# Side-chain swaps in a minibinder against a TonB C-terminal domain-containing protein

The target is a TonB C-terminal domain-containing protein from Apibacter adventoris.

Target sequence: MKKLFILFLSLVSIPLFCQEKDTLLALPAAPNVINENTIFDGNTEVEAQYFEGIAALKNFFAKYIKYPETAINKGTEGRFLIKFVVEKDGTISNPTIIDDIGDGCGEEAIKVVKLTSGKWKAAQVNGMPVRSVYRFPVFFRIPTEPQLKPKRKSKKMH

Starting binder: MSLSKKEAGEAFLKLLDEVGEKGLSFEEFYKKAKEILRNYYKDDEDFDFEEFENNEDDFKEAVFYLLALEYKEQTGHYGFLEFFFEEEQ

Every structure and outcome here is a computed view of the interface, and none is a laboratory measurement.

## Gly79Ser

Binder Gly79 lies in a loop, grazing target Phe61, Ala62, Ile65 and Tyr67. With serine there, the score is essentially unchanged. Ser79 hydrogen-bonds to the backbone of target Ala62, but this brings no evident gain, and the starting binder remains the working design.

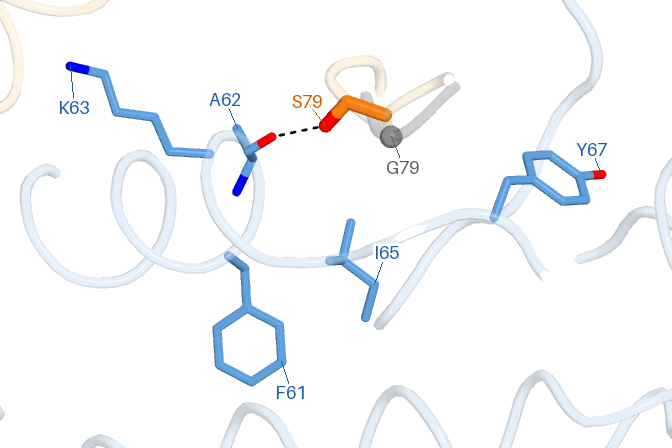
Gly79Ser near target Phe61, Ala62, Ile65 and Tyr67, with the old side chain gray, the new one orange and target residues blue. Each close-up shows one of several predicted models, with close polar atoms joined by dashes; the description keeps to bonds found in a majority of the models.

## Phe80Ala + Phe83Asn

Binder Phe80, in the same loop, rests against target Ala62, while Phe83 in helix 5 has no consistent partner. The mutant is predicted to bind better and becomes the working design.

Ala80 makes a backbone hydrogen bond with target Ala62 and contacts Ile65 and Phe140. Asn83 nestles among target Phe61, Ala62, Val138 and Phe139, hydrogen-bonding to the Phe139 backbone. Smaller side chains probably let this segment approach the target's main chain, though the credit belongs to the pair.

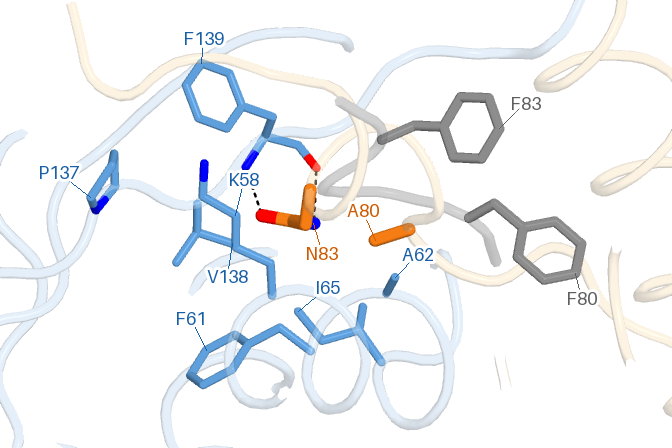
Phe80Ala + Phe83Asn near target Phe61, Ala62, Ile65 and Phe139, with the old binder overlaid on the new pose.

## Leu24Met

Binder Leu24, a loop residue, only brushes target Ala55. The swap makes no real difference in silico and is dropped. Methionine is just as peripheral, so neither side chain seems to contribute much.

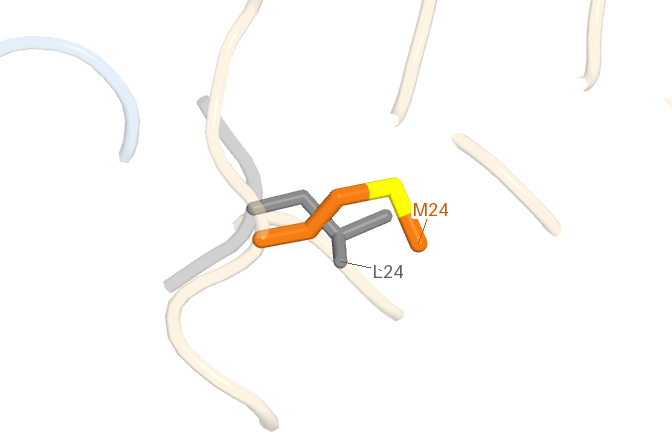
Leu24Met, with no target residue close enough to draw.

## Asp17Glu + Gly79Phe

Binder Asp17 in helix 1 forms a salt bridge with target Lys63, and Gly79 skims target Ala62, Ile65 and Tyr67. This combination is computed to be unfavorable and is discarded.

Glu17 loses the bridge. Phe79 leans on target Ala62, while binder Ala80 loses its backbone bond to that residue. A ring may crowd a loop that accepted serine, but either swap could be responsible.

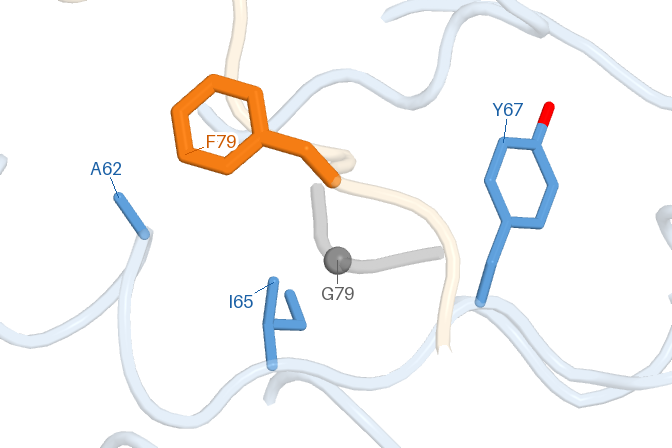
Gly79Phe beside target Ala62, Ile65 and Tyr67.

## Tyr65Arg + Glu82Gly

Binder Tyr65 in helix 4 lies along target Thr144, Glu145 and Pro146. Glu82 in helix 5 contacts target Phe139 and pairs with Arg141. The mutant underperforms in silico, so the working design stands.

Arg65 hydrogen-bonds to target Thr144 and still meets Pro146. Gly82 hardly reaches the target, and binder Glu86 takes over the bridge to Arg141. Glycine's flexibility may weaken helix 5, although the two swaps are not separated here.

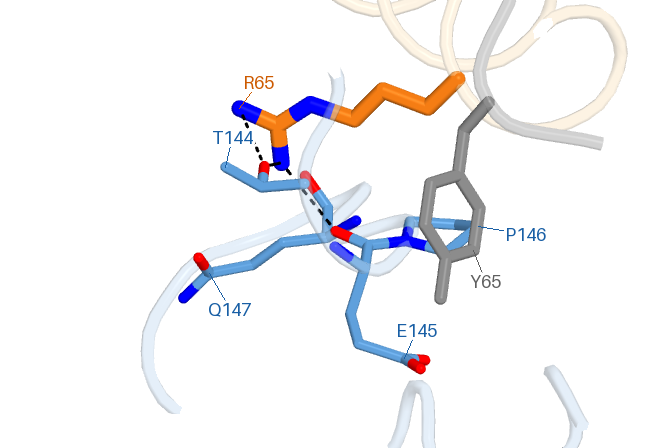
Tyr65Arg alongside target Thr144, Glu145, Pro146 and Gln147.

## Glu82Ala

Binder Glu82, with its contact to target Phe139 and bridge to Arg141, now changes alone. Alanine is superior by the score and enters the working design.

Ala82 makes little contact itself. Binder Glu86 again picks up target Arg141, and new backbone hydrogen bonds join binder Ala80 to target Ile65 and binder Asp46 to target Lys151. Alanine plausibly frees Arg141 for another partner while supporting the helix better than glycine would.

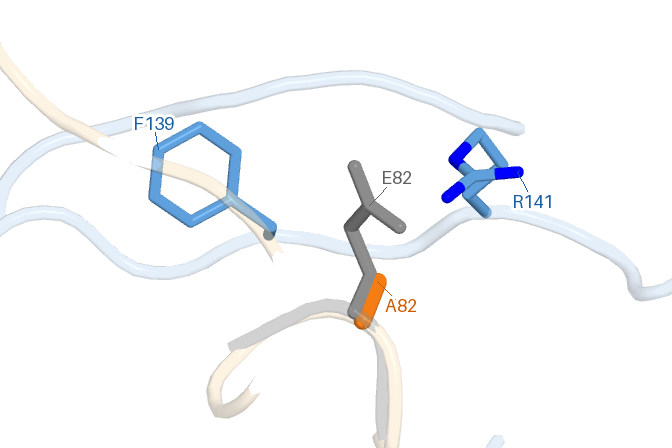
Glu82Ala near target Phe139 and Arg141.

## Tyr65Arg + Tyr78Trp

Binder Tyr65 covers target Pro143 through Pro146, and the loop residue Tyr78 sits against target Tyr67, Ile72 and Pro143. The mutant scores level with the working design and is not kept.

Arg65 hydrogen-bonds to target Thr144 and reaches Leu148. Trp78 preserves tyrosine's contacts and adds a backbone bond with target Tyr67, suggesting that either aromatic suits this patch. Arginine's tolerance here also points toward Gly82 as the earlier liability.

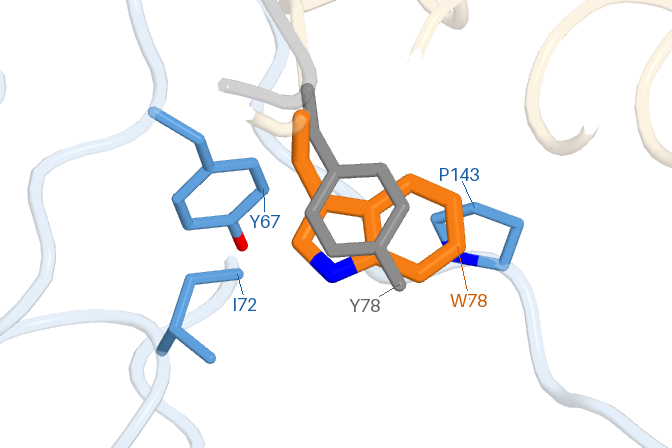
Tyr78Trp among target Tyr67, Ile72 and Pro143.

## His77Tyr

Binder His77, in a loop, lies against target Lys66. Predicted binding holds steady with tyrosine, and histidine stays. The new ring meets the same lysine, apparently doing the same job.

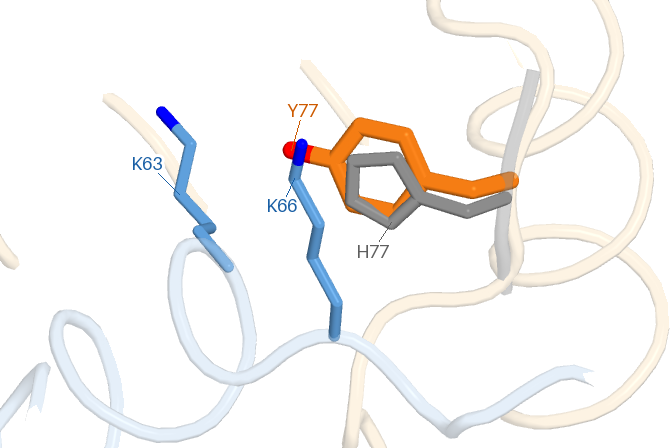
His77Tyr near target Lys63 and Lys66.

## Phe64Arg + Asn83Phe

Binder Phe64 in helix 4 contacts target Arg141 and Pro143, while Asn83 hydrogen-bonds to the target's Phe139 backbone. The mutant is predicted to bind far worse and is rejected.

Arg64 puts a positive charge beside target Arg141 and loses Pro143. Phe83 reaches target Lys58 and Phe136 but cannot make asparagine's side-chain hydrogen bond, and binder Ala80 loses its backbone bonds to target Ala62 and Ile65. Repulsion and crowding may both contribute.

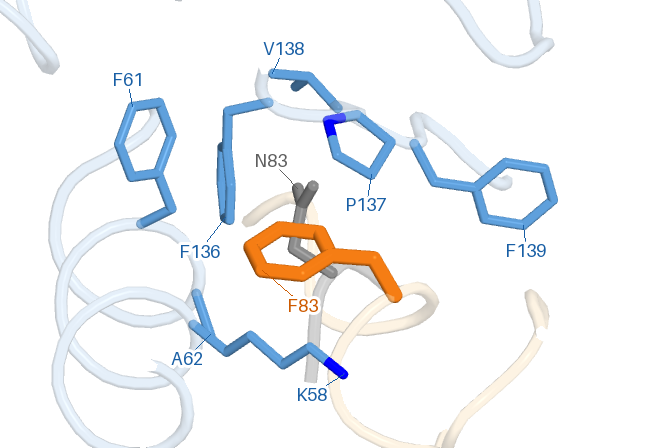
Asn83Phe among target Lys58, Phe61, Ala62 and Phe136 through Phe139.

## Ala62Ile + Ala68Ser

Both swaps fall in binder helix 4, where Ala62 scarcely reaches target Pro146 and Ala68 touches target Pro143. The pair outperforms the working design in silico and is carried forward.

Ile62 now meets target Pro146 and Leu148, while Ser68 keeps the Pro143 contact. Added hydrophobic contact is the likeliest explanation, though isoleucine is not tested alone.

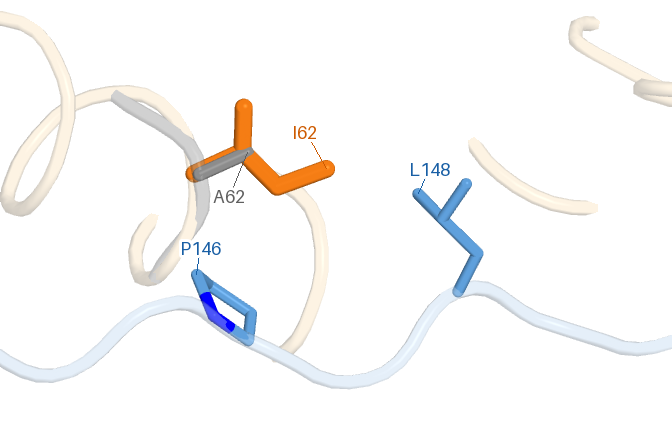
Ala62Ile beside target Pro146 and Leu148.

## Tyr71His + Leu81Tyr

Binder Tyr71 in helix 4 rests on target Lys63 and hydrogen-bonds to its backbone. Leu81 in helix 5 touches target Ala62. The computed effect is neutral, and neither swap is retained.

His71 keeps the contact but loses the bond. Tyr81 extends to target Lys63 as binder Leu16 loses touch with it, so gains and losses may cancel.

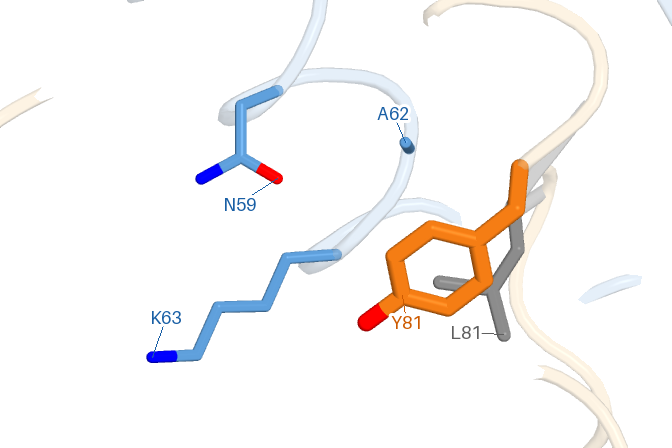
Leu81Tyr near target Asn59, Ala62 and Lys63.

## Gly20Ala + Leu81Tyr

Binder Gly20 in helix 1 is only loosely near target Glu52 and Asn59, and Leu81 contacts target Ala62. By the score this is a tie, leaving the working design unchanged. Ala20 remains marginal to the interface, and Tyr81 again seems merely to replace binder Leu16 at target Lys63.

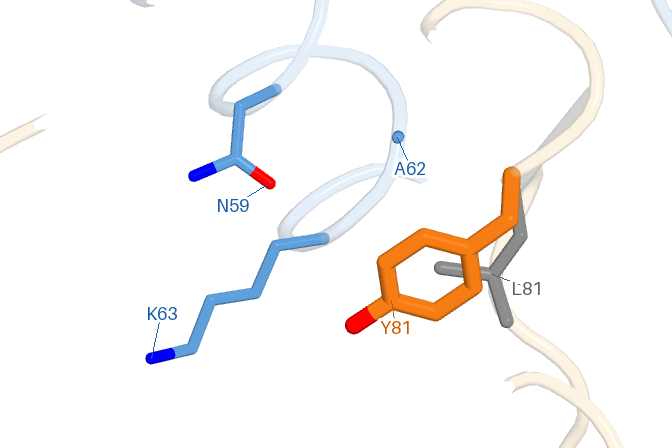
Leu81Tyr with target Asn59, Ala62 and Lys63.

## Leu81Asp + Glu86Asp

Binder Leu81 meets target Ala62. Glu86, in the final loop, contacts target Phe139, bridges to Arg141 and makes a backbone hydrogen bond to Lys58. The mutant is far inferior by the score and is discarded.

The binder settles into a different position. Asp81 now engages target Phe139 and Arg141, Asp86 gives up its predecessor's interactions, and binder Leu16, Val19 and Phe26 each lose contact with part of the target helix. The new charge at 81, the shorter reach at 86, or both may drive the movement.

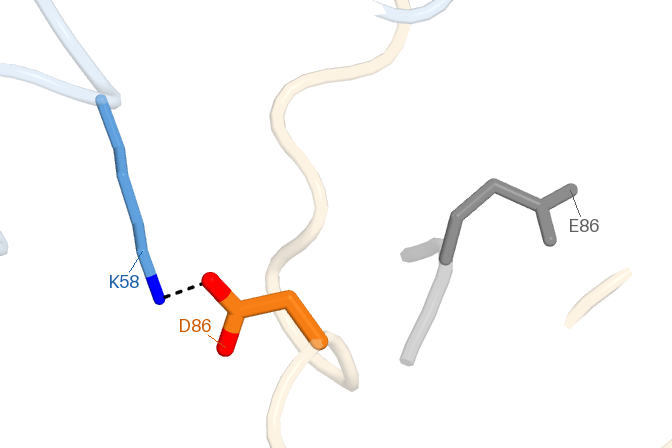
Glu86Asp near target Lys58, with the old binder overlaid on the new pose.

## Leu69Glu + Leu81Tyr

Binder Leu69 in helix 4 has no stable partner on the target, while Leu81 touches target Ala62. The prediction hardly moves, and both leucines stay. Glu69 only grazes target Pro143, and Tyr81 repeats its trade at target Lys63, so neither appears to add much.

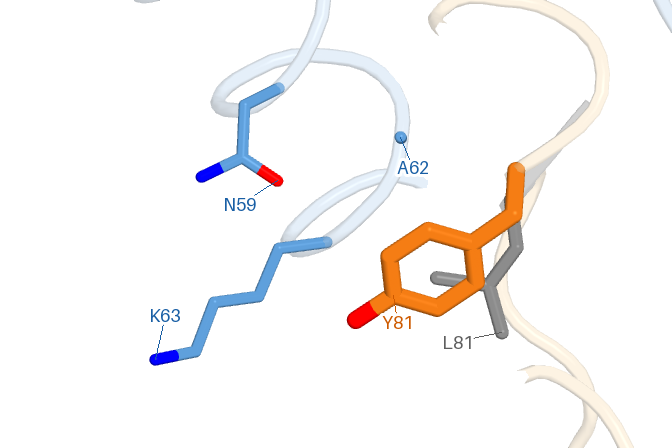
Leu81Tyr next to target Asn59, Ala62 and Lys63.

## Asn83Phe

Binder Asn83 sits among target Phe61, Ala62, Val138 and Phe139, bonded to the Phe139 backbone. On its own, the swap is computed to be unfavorable, and asparagine is retained.

Phe83 spreads to target Lys58, Phe136 and Pro137, yet the hydrogen bond disappears, and binder Ala80 loses its backbone bond to target Ile65 and its contact with Phe140. A compact polar group seems to suit this strand edge better than a broad ring. The larger drop seen earlier suggests that Arg64 carried its own cost, although the working design has since changed.

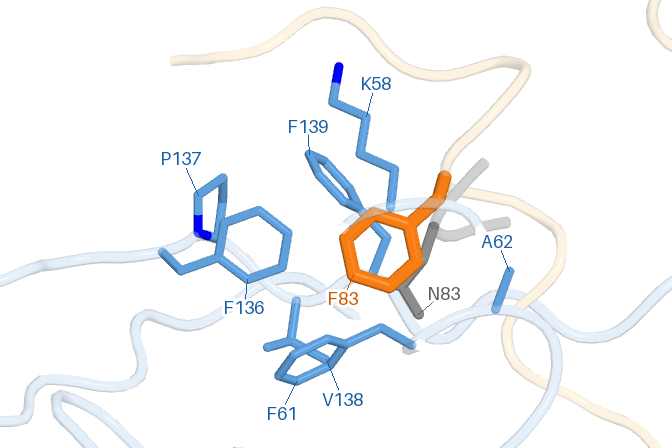
Asn83Phe against target Lys58, Phe61, Ala62 and Phe136 through Phe139.

## Asp48Gly + Leu81Ala

Binder Asp48, in a loop, forms a salt bridge with target Arg152, and Leu81 contacts target Ala62. Predicted binding is about equal, and the mutant is set aside. Both smaller residues largely withdraw from their partners, which suggests that neither interaction is essential.

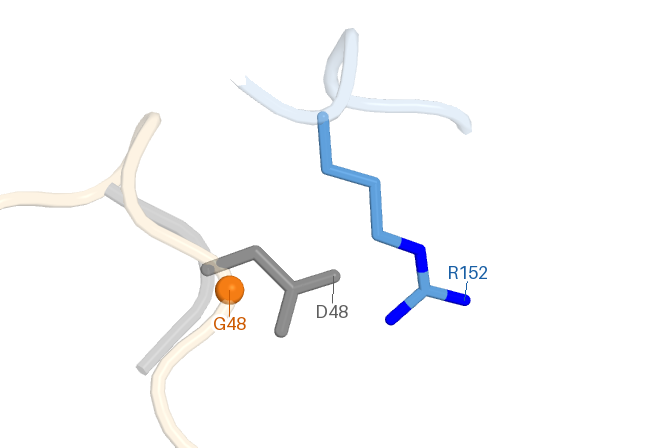
Asp48Gly near target Arg152.

## Asp17Asn + Glu61Val

Binder Asp17 pairs with target Lys63, while Glu61 in helix 4 pairs with target Arg141 and touches Pro146. The mutant performs comparably in silico and is not adopted. Asn17 hydrogen-bonds to the lysine, and Val61 keeps the proline contact. These salt bridges seem replaceable, perhaps because exposed charges interact well with water anyway.

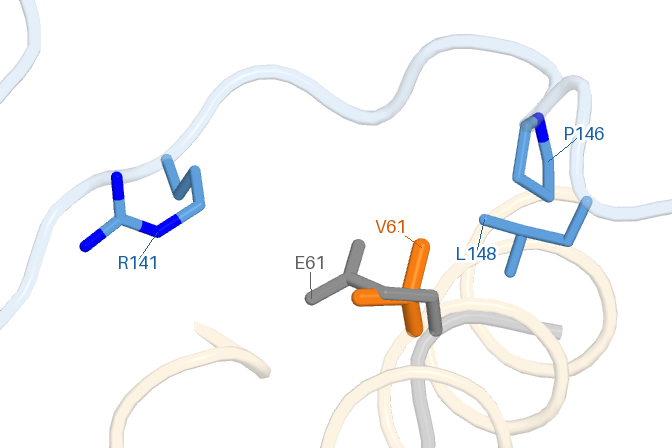
Glu61Val near target Arg141, Pro146 and Leu148.

## The final design

The best design carries Ala62Ile, Ala68Ser, Phe80Ala, Glu82Ala and Phe83Asn. It is predicted to bind far better than the starting binder, and its interface is modelled with confidence.

Final binder: MSLSKKEAGEAFLKLLDEVGEKGLSFEEFYKKAKEILRNYYKDDEDFDFEEFENNEDDFKEIVFYLLSLEYKEQTGHYGALANFFEEEQ

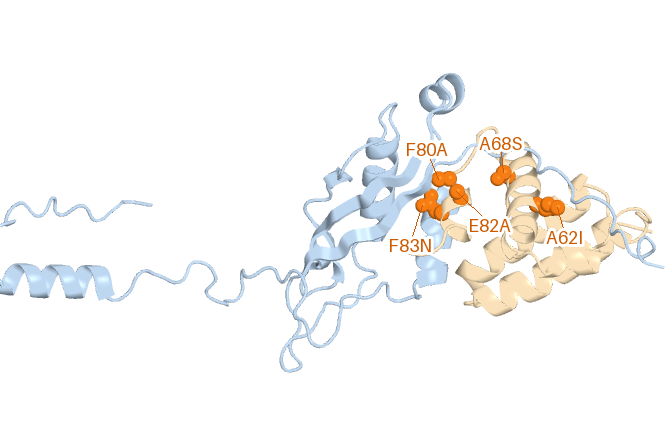
The whole final complex, with the target pale blue, the binder pale orange and side chains that differ from the start as orange spheres.

## What this target wants

The predictions favor a close fit between binder residues 80 to 83 and the groove formed by target Phe61 to Ile65 and the Val138 to Phe140 strand. That means a small residue at binder position 80, alanine at 82 and asparagine at 83 to bond with the target backbone. Binder Glu86 supplies the partner for target Arg141.

Along target Pro143 to Leu148, they favor nonpolar surface from binder Ile62 and Phe64, with a small residue at 68. Binder position 65 accepts tyrosine or arginine, and 78 accepts tyrosine or tryptophan against target Tyr67 and Ile72. Binder Leu16, Val19 and Phe26 cover the target helix from Ile54 to Lys63, although their side chains are not varied. The salt bridges from binder positions 17, 48 and 61 appear dispensable.

The clearest thing to avoid is phenylalanine at binder position 83. On the evidence of paired swaps only, the predictions also disfavor arginine at 64 beside target Arg141, glycine at 82, phenylalanine at 79 with glutamate at 17, and aspartates at both 81 and 86.